# A minibinder interface on the Holliday junction resolvase Hjc

A tryptophan on a β-strand is the landmark of this site on Hjc, an archaeal Holliday junction resolvase from Methanoregulaceae. The site also takes in hydrophobic strand residues, several loops and a helix bearing two arginines. The binder has 65 residues and meets the target with an N-terminal loop and two helices.

Target sequence: MMQSDTPMHDPRGDRTRARNAEHEAREDLRRRGYTVLRSCETDAPVHLVAWMLTRGTLFIRVVTTRRVIAGAADVATLWREDVERLRSVSAPVGCEVHLWVSTDRKGWHRYRVLPGGIAEAEV

Starting binder: VNFSEDEPLSPEEMVKEMPKEIRKEIDSAQKKLDPSDPRYKELEELNDKLDDLKDAFYKLLSKAQ

Co-folded model of the target and the binder:
């Protein structure tokens, strides 16, 4: 017996949106001058590695949401486990670990993950 | 040319390829810099760190955690 016909949480739709968001992020990074590699490992902490000599190396995890994101506190709550995974790895000098959040309206909220928390990222 | 930027890579391939690509860019940039330029030294330090930090990079690129 189905309780709801409306798919609020469709795993195949979520994976497609996540892959589309990764593609969009890669294209944006390439337009900014980054060289980008994409990981085939969907369960890995990061999905993209991007580098540019004047900016260094970015390790990027991409997530998607239908929610309105008001700021870093929302992100830290909604993706607490993701942030904890990313925080646990000390970034080498010249490297940054990022969490990028794509919303339904093609907006992006980009955060740098630091041992102490998250902050808005510069890209 | 056969290498495609659209094709996803395994963690092992990324750890191998990423340092190689960065070193190519470092080499190209250093040809244009005087060795006394601070950016030259910063590029050398990045290059040295990549070899030392492959295990950290692998952890970020794989699910082995």
């Amino acid at each position: 017996m189905m309780q709801s016909d409306t798919p609020m949480h469709d795993p195949r739709g979520d994976r497609t949106r996540a892959r589309n968001a990764e593609h969009e992020a890669r294209e944006d990074l390439r337009r900014r001058g980054y060289t980008v590699l994409r990981s085939c490992e969907t369960d890995a902490p990061v999905h993209l590695v991007a580098w540019m000599l004047t900016r260094g190396t970015l390790f990027i995890r991409v997530v998607t949401t239908r929610r309105v994101i008001a700021g870093a506190a929302d992100v830290a709550t909604l993706w607490r486990e993701d942030v904890e995974r990313l925080r646990s790895v000390s970034a080498p000098v010249g490297c940054e670990v990022h969490l990028w959040v794509s919303t339904d309206r093609k907006g992006w909220h980009r955060y740098r993950v630091l041992p102490g928390g998250i902050a808005e990222a510069e890209v | 040319v056969n290498f495609s930027e659209d094709e996803p890579l395994s963690p092992e391939e990324m750890v191998k390829e990423m340092p190689k690509e960065i070193r190519k860019e470092i080499d190209s940039a250093q040809k244009k810099l005087d060795p006394s330029d601070p950016r030259y030294k910063e590029l050398e330090e990045l290059n040295d760190k990549l070899d030392d930090l492959k295990d950290a990079f692998y952890k970020l690129l794989s699910k082995a955690q």

Every structure and binding effect described here is computed, not measured. Each candidate carries one or more replacements in the template, meaning the best binder design so far.

## The N-terminal loop and the helices over the sheet

The first candidate combines D6Y, S10F, I22L and L61M. Binder D6 forms salt bridges with target R26 and R30 and a backbone hydrogen bond with R38, while S10 grazes target C40. Binder I22 rests on the landmark, target W51, and L61 on target V46 and V49. With these replacements, binding is predicted to be poorer. No reliable pose emerges. Losing the aspartate's charge is a plausible cause, but it cannot be separated from the other changes.

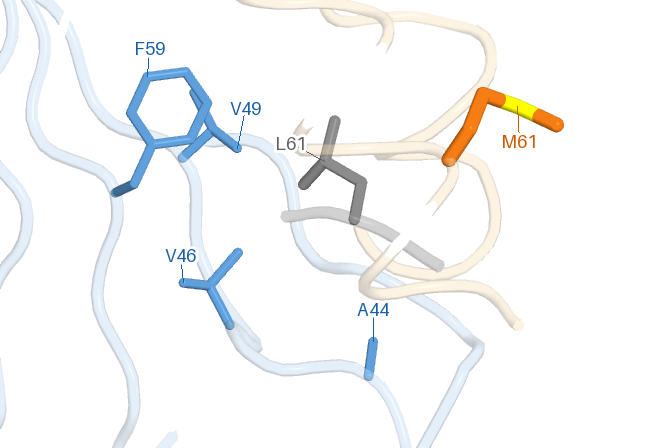
L61M, overlaid on the earlier pose near target A44, V46, V49 and F59, with the old side chain gray, the new one orange and target residues blue. Here and below, any dashes link polar atoms that lie close in one sampled model; the text follows the consensus of the predictions, so the two can differ.

E7W and A29M enlarge two binder residues that only brush target R38 and L53, respectively. The computed verdict is a loss. The candidate cannot be placed with confidence, so there are no contacts to explain it.

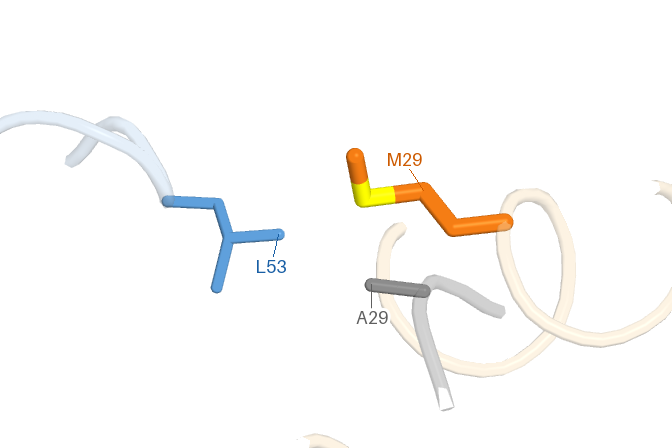
A29M beside target L53.

E25Q changes a first-helix glutamate that hydrogen-bonds to target T35 and W51 and lies against target W51 and L53. Once it is introduced, the binder is predicted to bind far more tightly, and this candidate becomes the template. Glutamine keeps the same contacts. Binder I26 now reaches target L53 and E5 adds a backbone hydrogen bond to target R30, while L61 leaves target V46. The likely reason is that a neutral amide can hydrogen-bond in these nonpolar surroundings without the cost of stripping water from a charge.

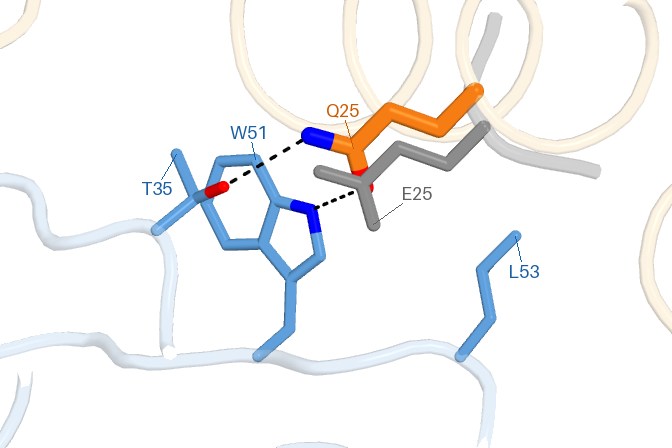
E25Q with target T35, W51 and L53.

F57Y adds a hydroxyl to a second-helix ring that sits against target F59. This candidate is predicted to perform far worse than the template. The tyrosine keeps that contact and adds target T57, but binder M18 and E21 come away from target W51, and Q25 loses its hydrogen bond there. In this template, accommodating the hydroxyl may shift the binder enough to loosen the first helix.

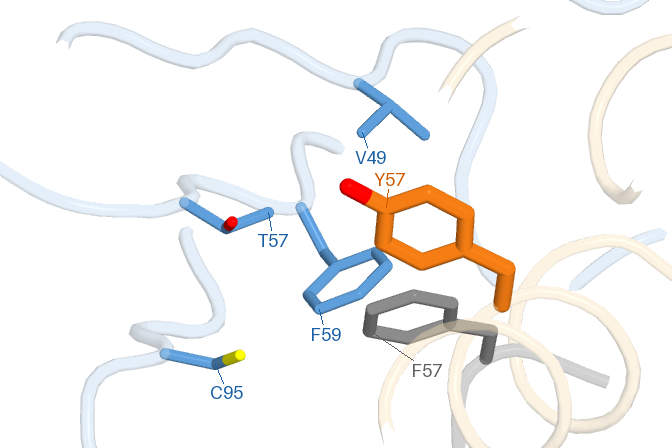
F57Y among target V49, T57, F59 and C95.

P8I, P11L, F57P and K63I come together. Binder P8 lies against target R38 and C40, P11 against target E41, F57 against target F59, and K63 against target D43. If all four are made, binding is expected to be far poorer. No dependable pose results. Proline within the second helix is a natural suspect, since it removes both an aromatic ring and a backbone hydrogen-bond donor, but it is not tested alone.

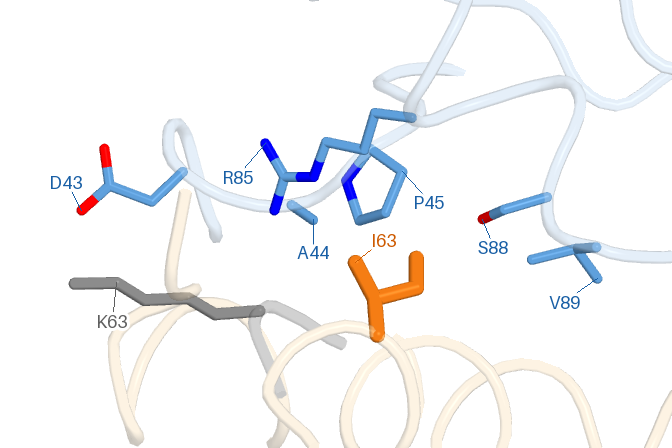
K63I, overlaid on the earlier pose near target D43, A44, P45, R85, S88 and V89.

I22M and L60V alter one residue in each helix. Binder I22 touches target W51, while L60 contacts target V46, F59, V89 and V97 and shares a backbone hydrogen bond with V46. The predicted verdict is a gain, and both replacements enter the template. M22 stays on the tryptophan. V60 keeps only target F59 and V89, binder F57 gains target P92, and E5 loses its backbone bond to target R30. A smaller side chain may let the second helix settle differently, or flexible methionine may fit the tryptophan better. Neither can take the credit alone.

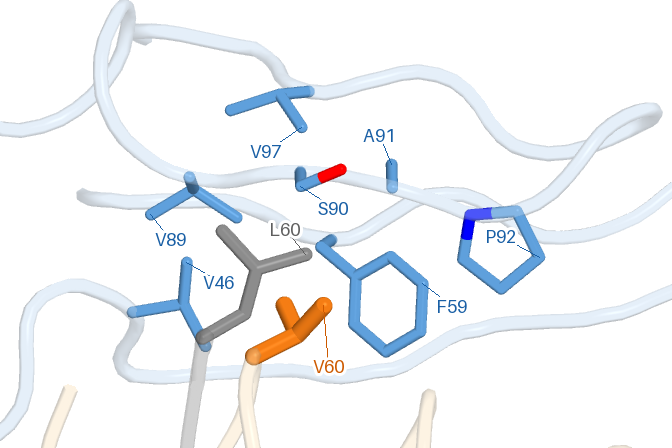
L60V with target V46, F59, V89, A91, P92 and V97.

## The strand edge and the hydrophobic face

The next candidate carries L9F, M22W, L46M and L61M. Binder L9 rests on target L37 and pairs its backbone with target R38 and C40. M22 contacts target W51, L46 skims target L53, and L61 now meets target F59. With these replacements, the design is modelled as a far weaker binder. Its placement is uncertain. Larger rings at two packed positions could crowd the interface, though no contacts are available to confirm it.

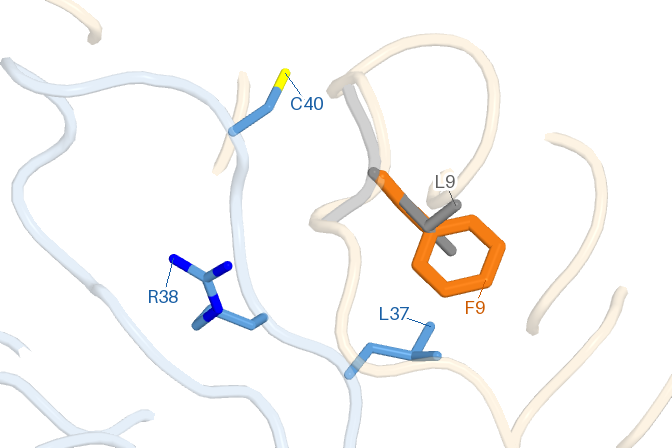
L9F near target L37, R38 and C40.

L9W alone replaces that same leucine, which covers target L37 at the edge of the sheet. The predicted performance is far worse than the template's. Tryptophan preserves the local packing and backbone pairing. Elsewhere, binder M18, Q25 and L43 gain contacts with target L37, W51 and L53, respectively, while F57 loses target P92 and L61 loses target F59. The bulky ring seems to tip the binder, lifting the end of its second helix.

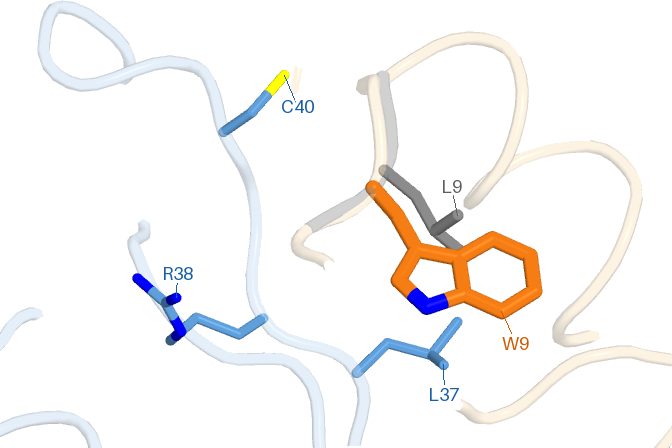
L9W near target L37, R38 and C40.

## The rim of the interface

L53E replaces the binder's own L53, which leans on target P92. If it is made, predicted binding is comparable, and the template stays unchanged. Glutamate still touches the proline, probably through its methylene groups, with the charge left in water.

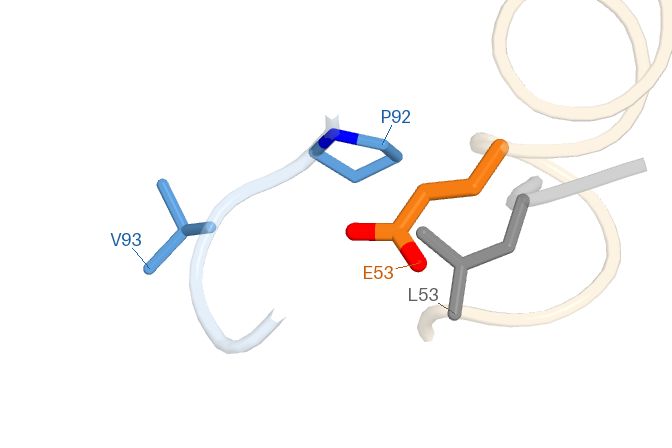
Binder L53E beside target P92 and V93.

K63G removes a side chain just beyond the second helix that, in this template, contacts target D43 and forms a salt bridge with it. The computed verdict is a gain, and the glycine is carried forward. G63 only grazes target P45, while binder D6 recovers a salt bridge with target R30. An exposed lysine ion pair may be worth little, and glycine may let the helix end more comfortably, but the contacts do not settle the cause.

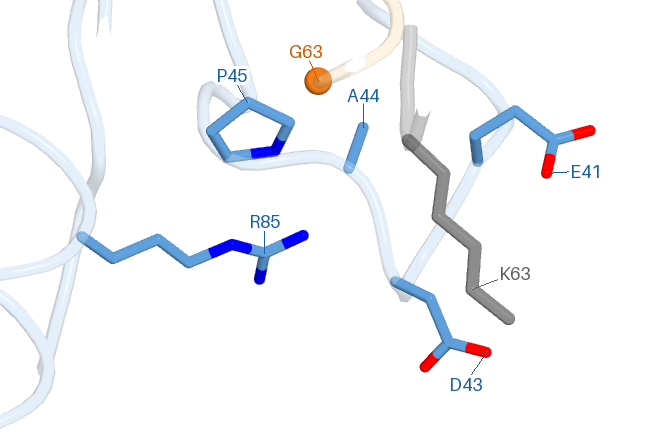
K63G with target E41, D43, A44, P45 and R85.

S10T adds a methyl group to a loop serine that is only just in contact with target C40. Once it is introduced, the binder is predicted to be neither tighter nor weaker, so serine stays. Threonine sits more fully against the cysteine, apparently too small an addition to matter.

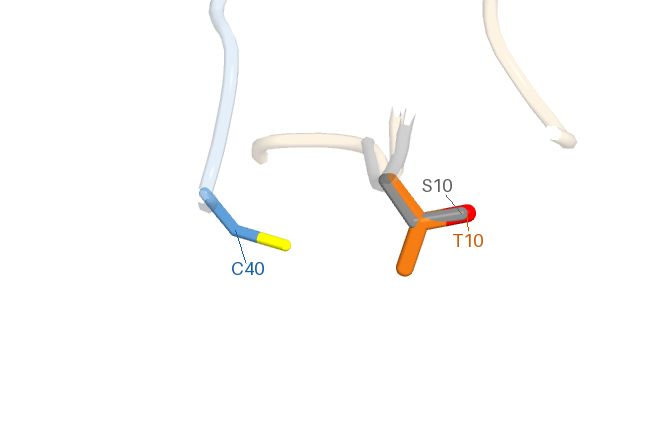
S10T beside target C40.

E5P is paired with R23K. Binder E5 makes a backbone hydrogen bond with target R26 and a salt bridge with target R30, whereas binder R23 has no lasting target contact. The candidate is computed to perform on par with the template and is not kept. Proline retains the backbone bond and trades the salt bridge for contact with target L37, suggesting that this charge is dispensable.

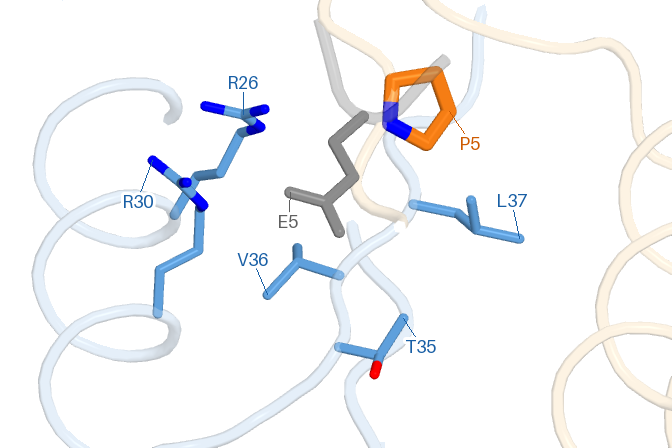
E5P with target R26, R30, T35, V36 and L37.

## The second helix and the N-terminal segment

A56L, L61Y, S62V and Q65G rework the binder's C-terminal end. A56 sits against target P92, L61 against target V49 and F59, S62 brushes target P45, and Q65 has no stable partner. With this set, binding is expected to be far poorer. There is no trustworthy pose. Extra bulk at 56 or 61 might keep the helix from seating, although no single replacement is isolated.

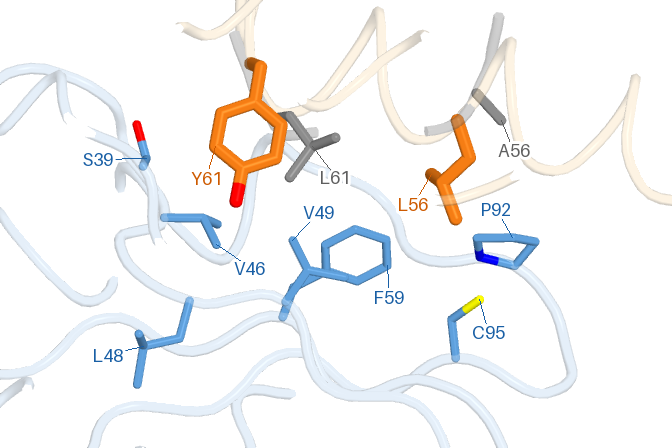
L61Y and A56L among target S39, V46, L48, V49, F59, P92 and C95.

Another candidate joins E5P, P11S, P19V and F57Y. Binder E5 engages target R26 and R30, P11 rests on target E41, P19 has no consistent contact, and F57 lies against target F59 and P92. The predicted verdict is a gain, and all four pass into the template. S11 hydrogen-bonds to target E41 through both backbone and side chain, and binder E17 gains target L37. P5 just brushes target R30, V19 still has no steady partner, and Y57 keeps the phenylalanine's contacts.

Serine offers an attractive explanation, since it supplies hydrogen-bond donors that proline lacks, but it is never tried alone. F57Y, strongly unfavorable in an earlier prediction, is at least tolerated here, where it does not contact target T57. Its effect appears to depend on the surrounding sequence.

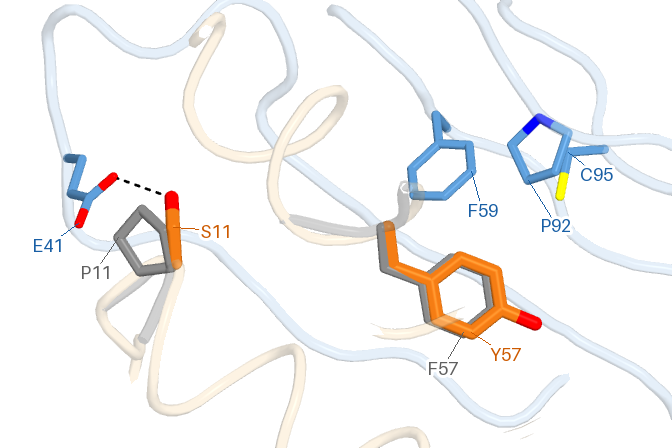
F57Y and P11S with target E41, F59, P92 and C95.

V60Y replaces a valine that now nestles against target F59, V89 and A91. The candidate is predicted to perform worse than the template. Tyrosine contacts target V46, F59, V89 and V97 and hydrogen-bonds to the backbone of target L86, while binder L61 regains target V46. The added contacts do not explain the loss. Fitting so large a ring may carry a cost that outweighs them.

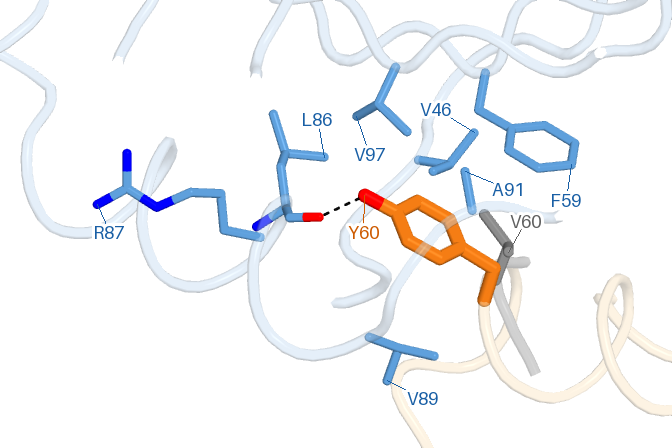
V60Y among target V46, F59, L86, V89, A91 and V97.

E7K reverses the charge of a loop residue that lightly touches target R38. If it is made, binding is predicted to be comparable, and the template keeps its glutamate. Lysine touches that arginine just as lightly. Binder S4 gains a backbone hydrogen bond to target R26 and contact with R30, and P5 meets target L37 as binder E17 leaves it. The side chain at 7 probably faces mostly solvent.

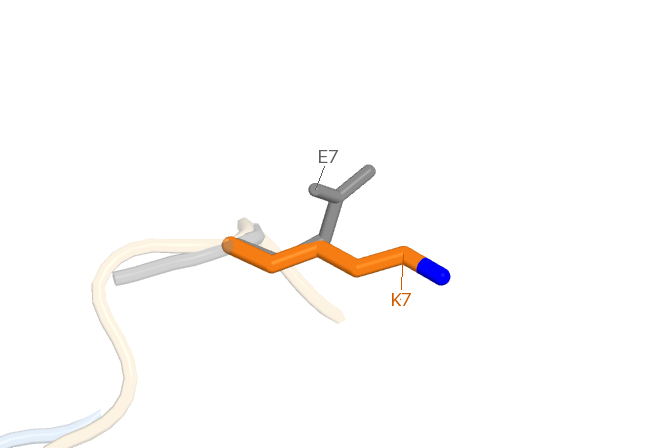
E7K, with no target residue close enough to be drawn.

## The interface as a whole

The best design carries E5P, P11S, P19V, I22M, E25Q, F57Y, L60V and K63G. It is predicted to bind far better than the starting binder, and its interface is modelled with confidence.

Final binder: VNFSPDEPLSSEEMVKEMVKEMRKQIDSAQKKLDPSDPRYKELEELNDKLDDLKDAYYKVLSGAQ

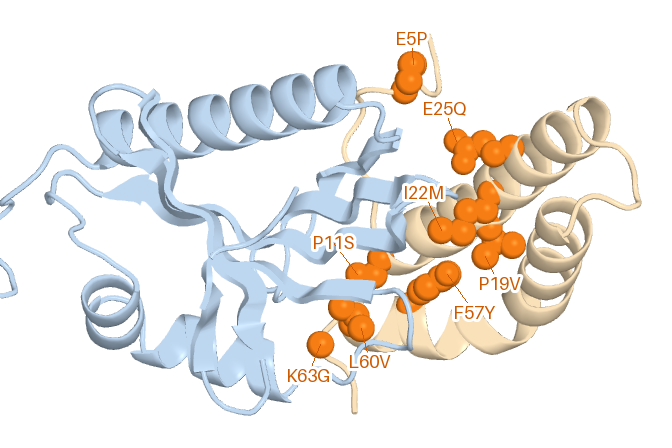
The final complex, with the target pale blue, the binder pale orange and side chains that differ from the start as orange spheres.

The predictions favor a neutral hydrogen-bonding side chain at binder position 25, beside target T35 and W51, where glutamine gives the clearest gain from a single replacement. Around it, binder M14, M18, M22 and I26 provide nonpolar cover for target L37, V49, W51 and L53. In the N-terminal segment, the favored design pairs D6 with target R26 and R30, aligns the backbone of L9 with target R38 and C40, and offers a small polar S11 to target E41.

On the second helix, the favored arrangement is an aromatic ring at 57 against target F59 and P92, with alanine at 56, a compact aliphatic residue at 60 and leucine at 61, followed by glycine at 63. Several of these preferences rest on grouped replacements, and tyrosine at 57 needs checking in each new template. Charge at binder positions 5, 7 and 53 seems to matter little. The predictions argue against tryptophan at 9 and tyrosine at 60 and, less directly, against proline at 57 or added bulk at 22, 56 and 61. They favor keeping both helices seated over adding contacts at any one position.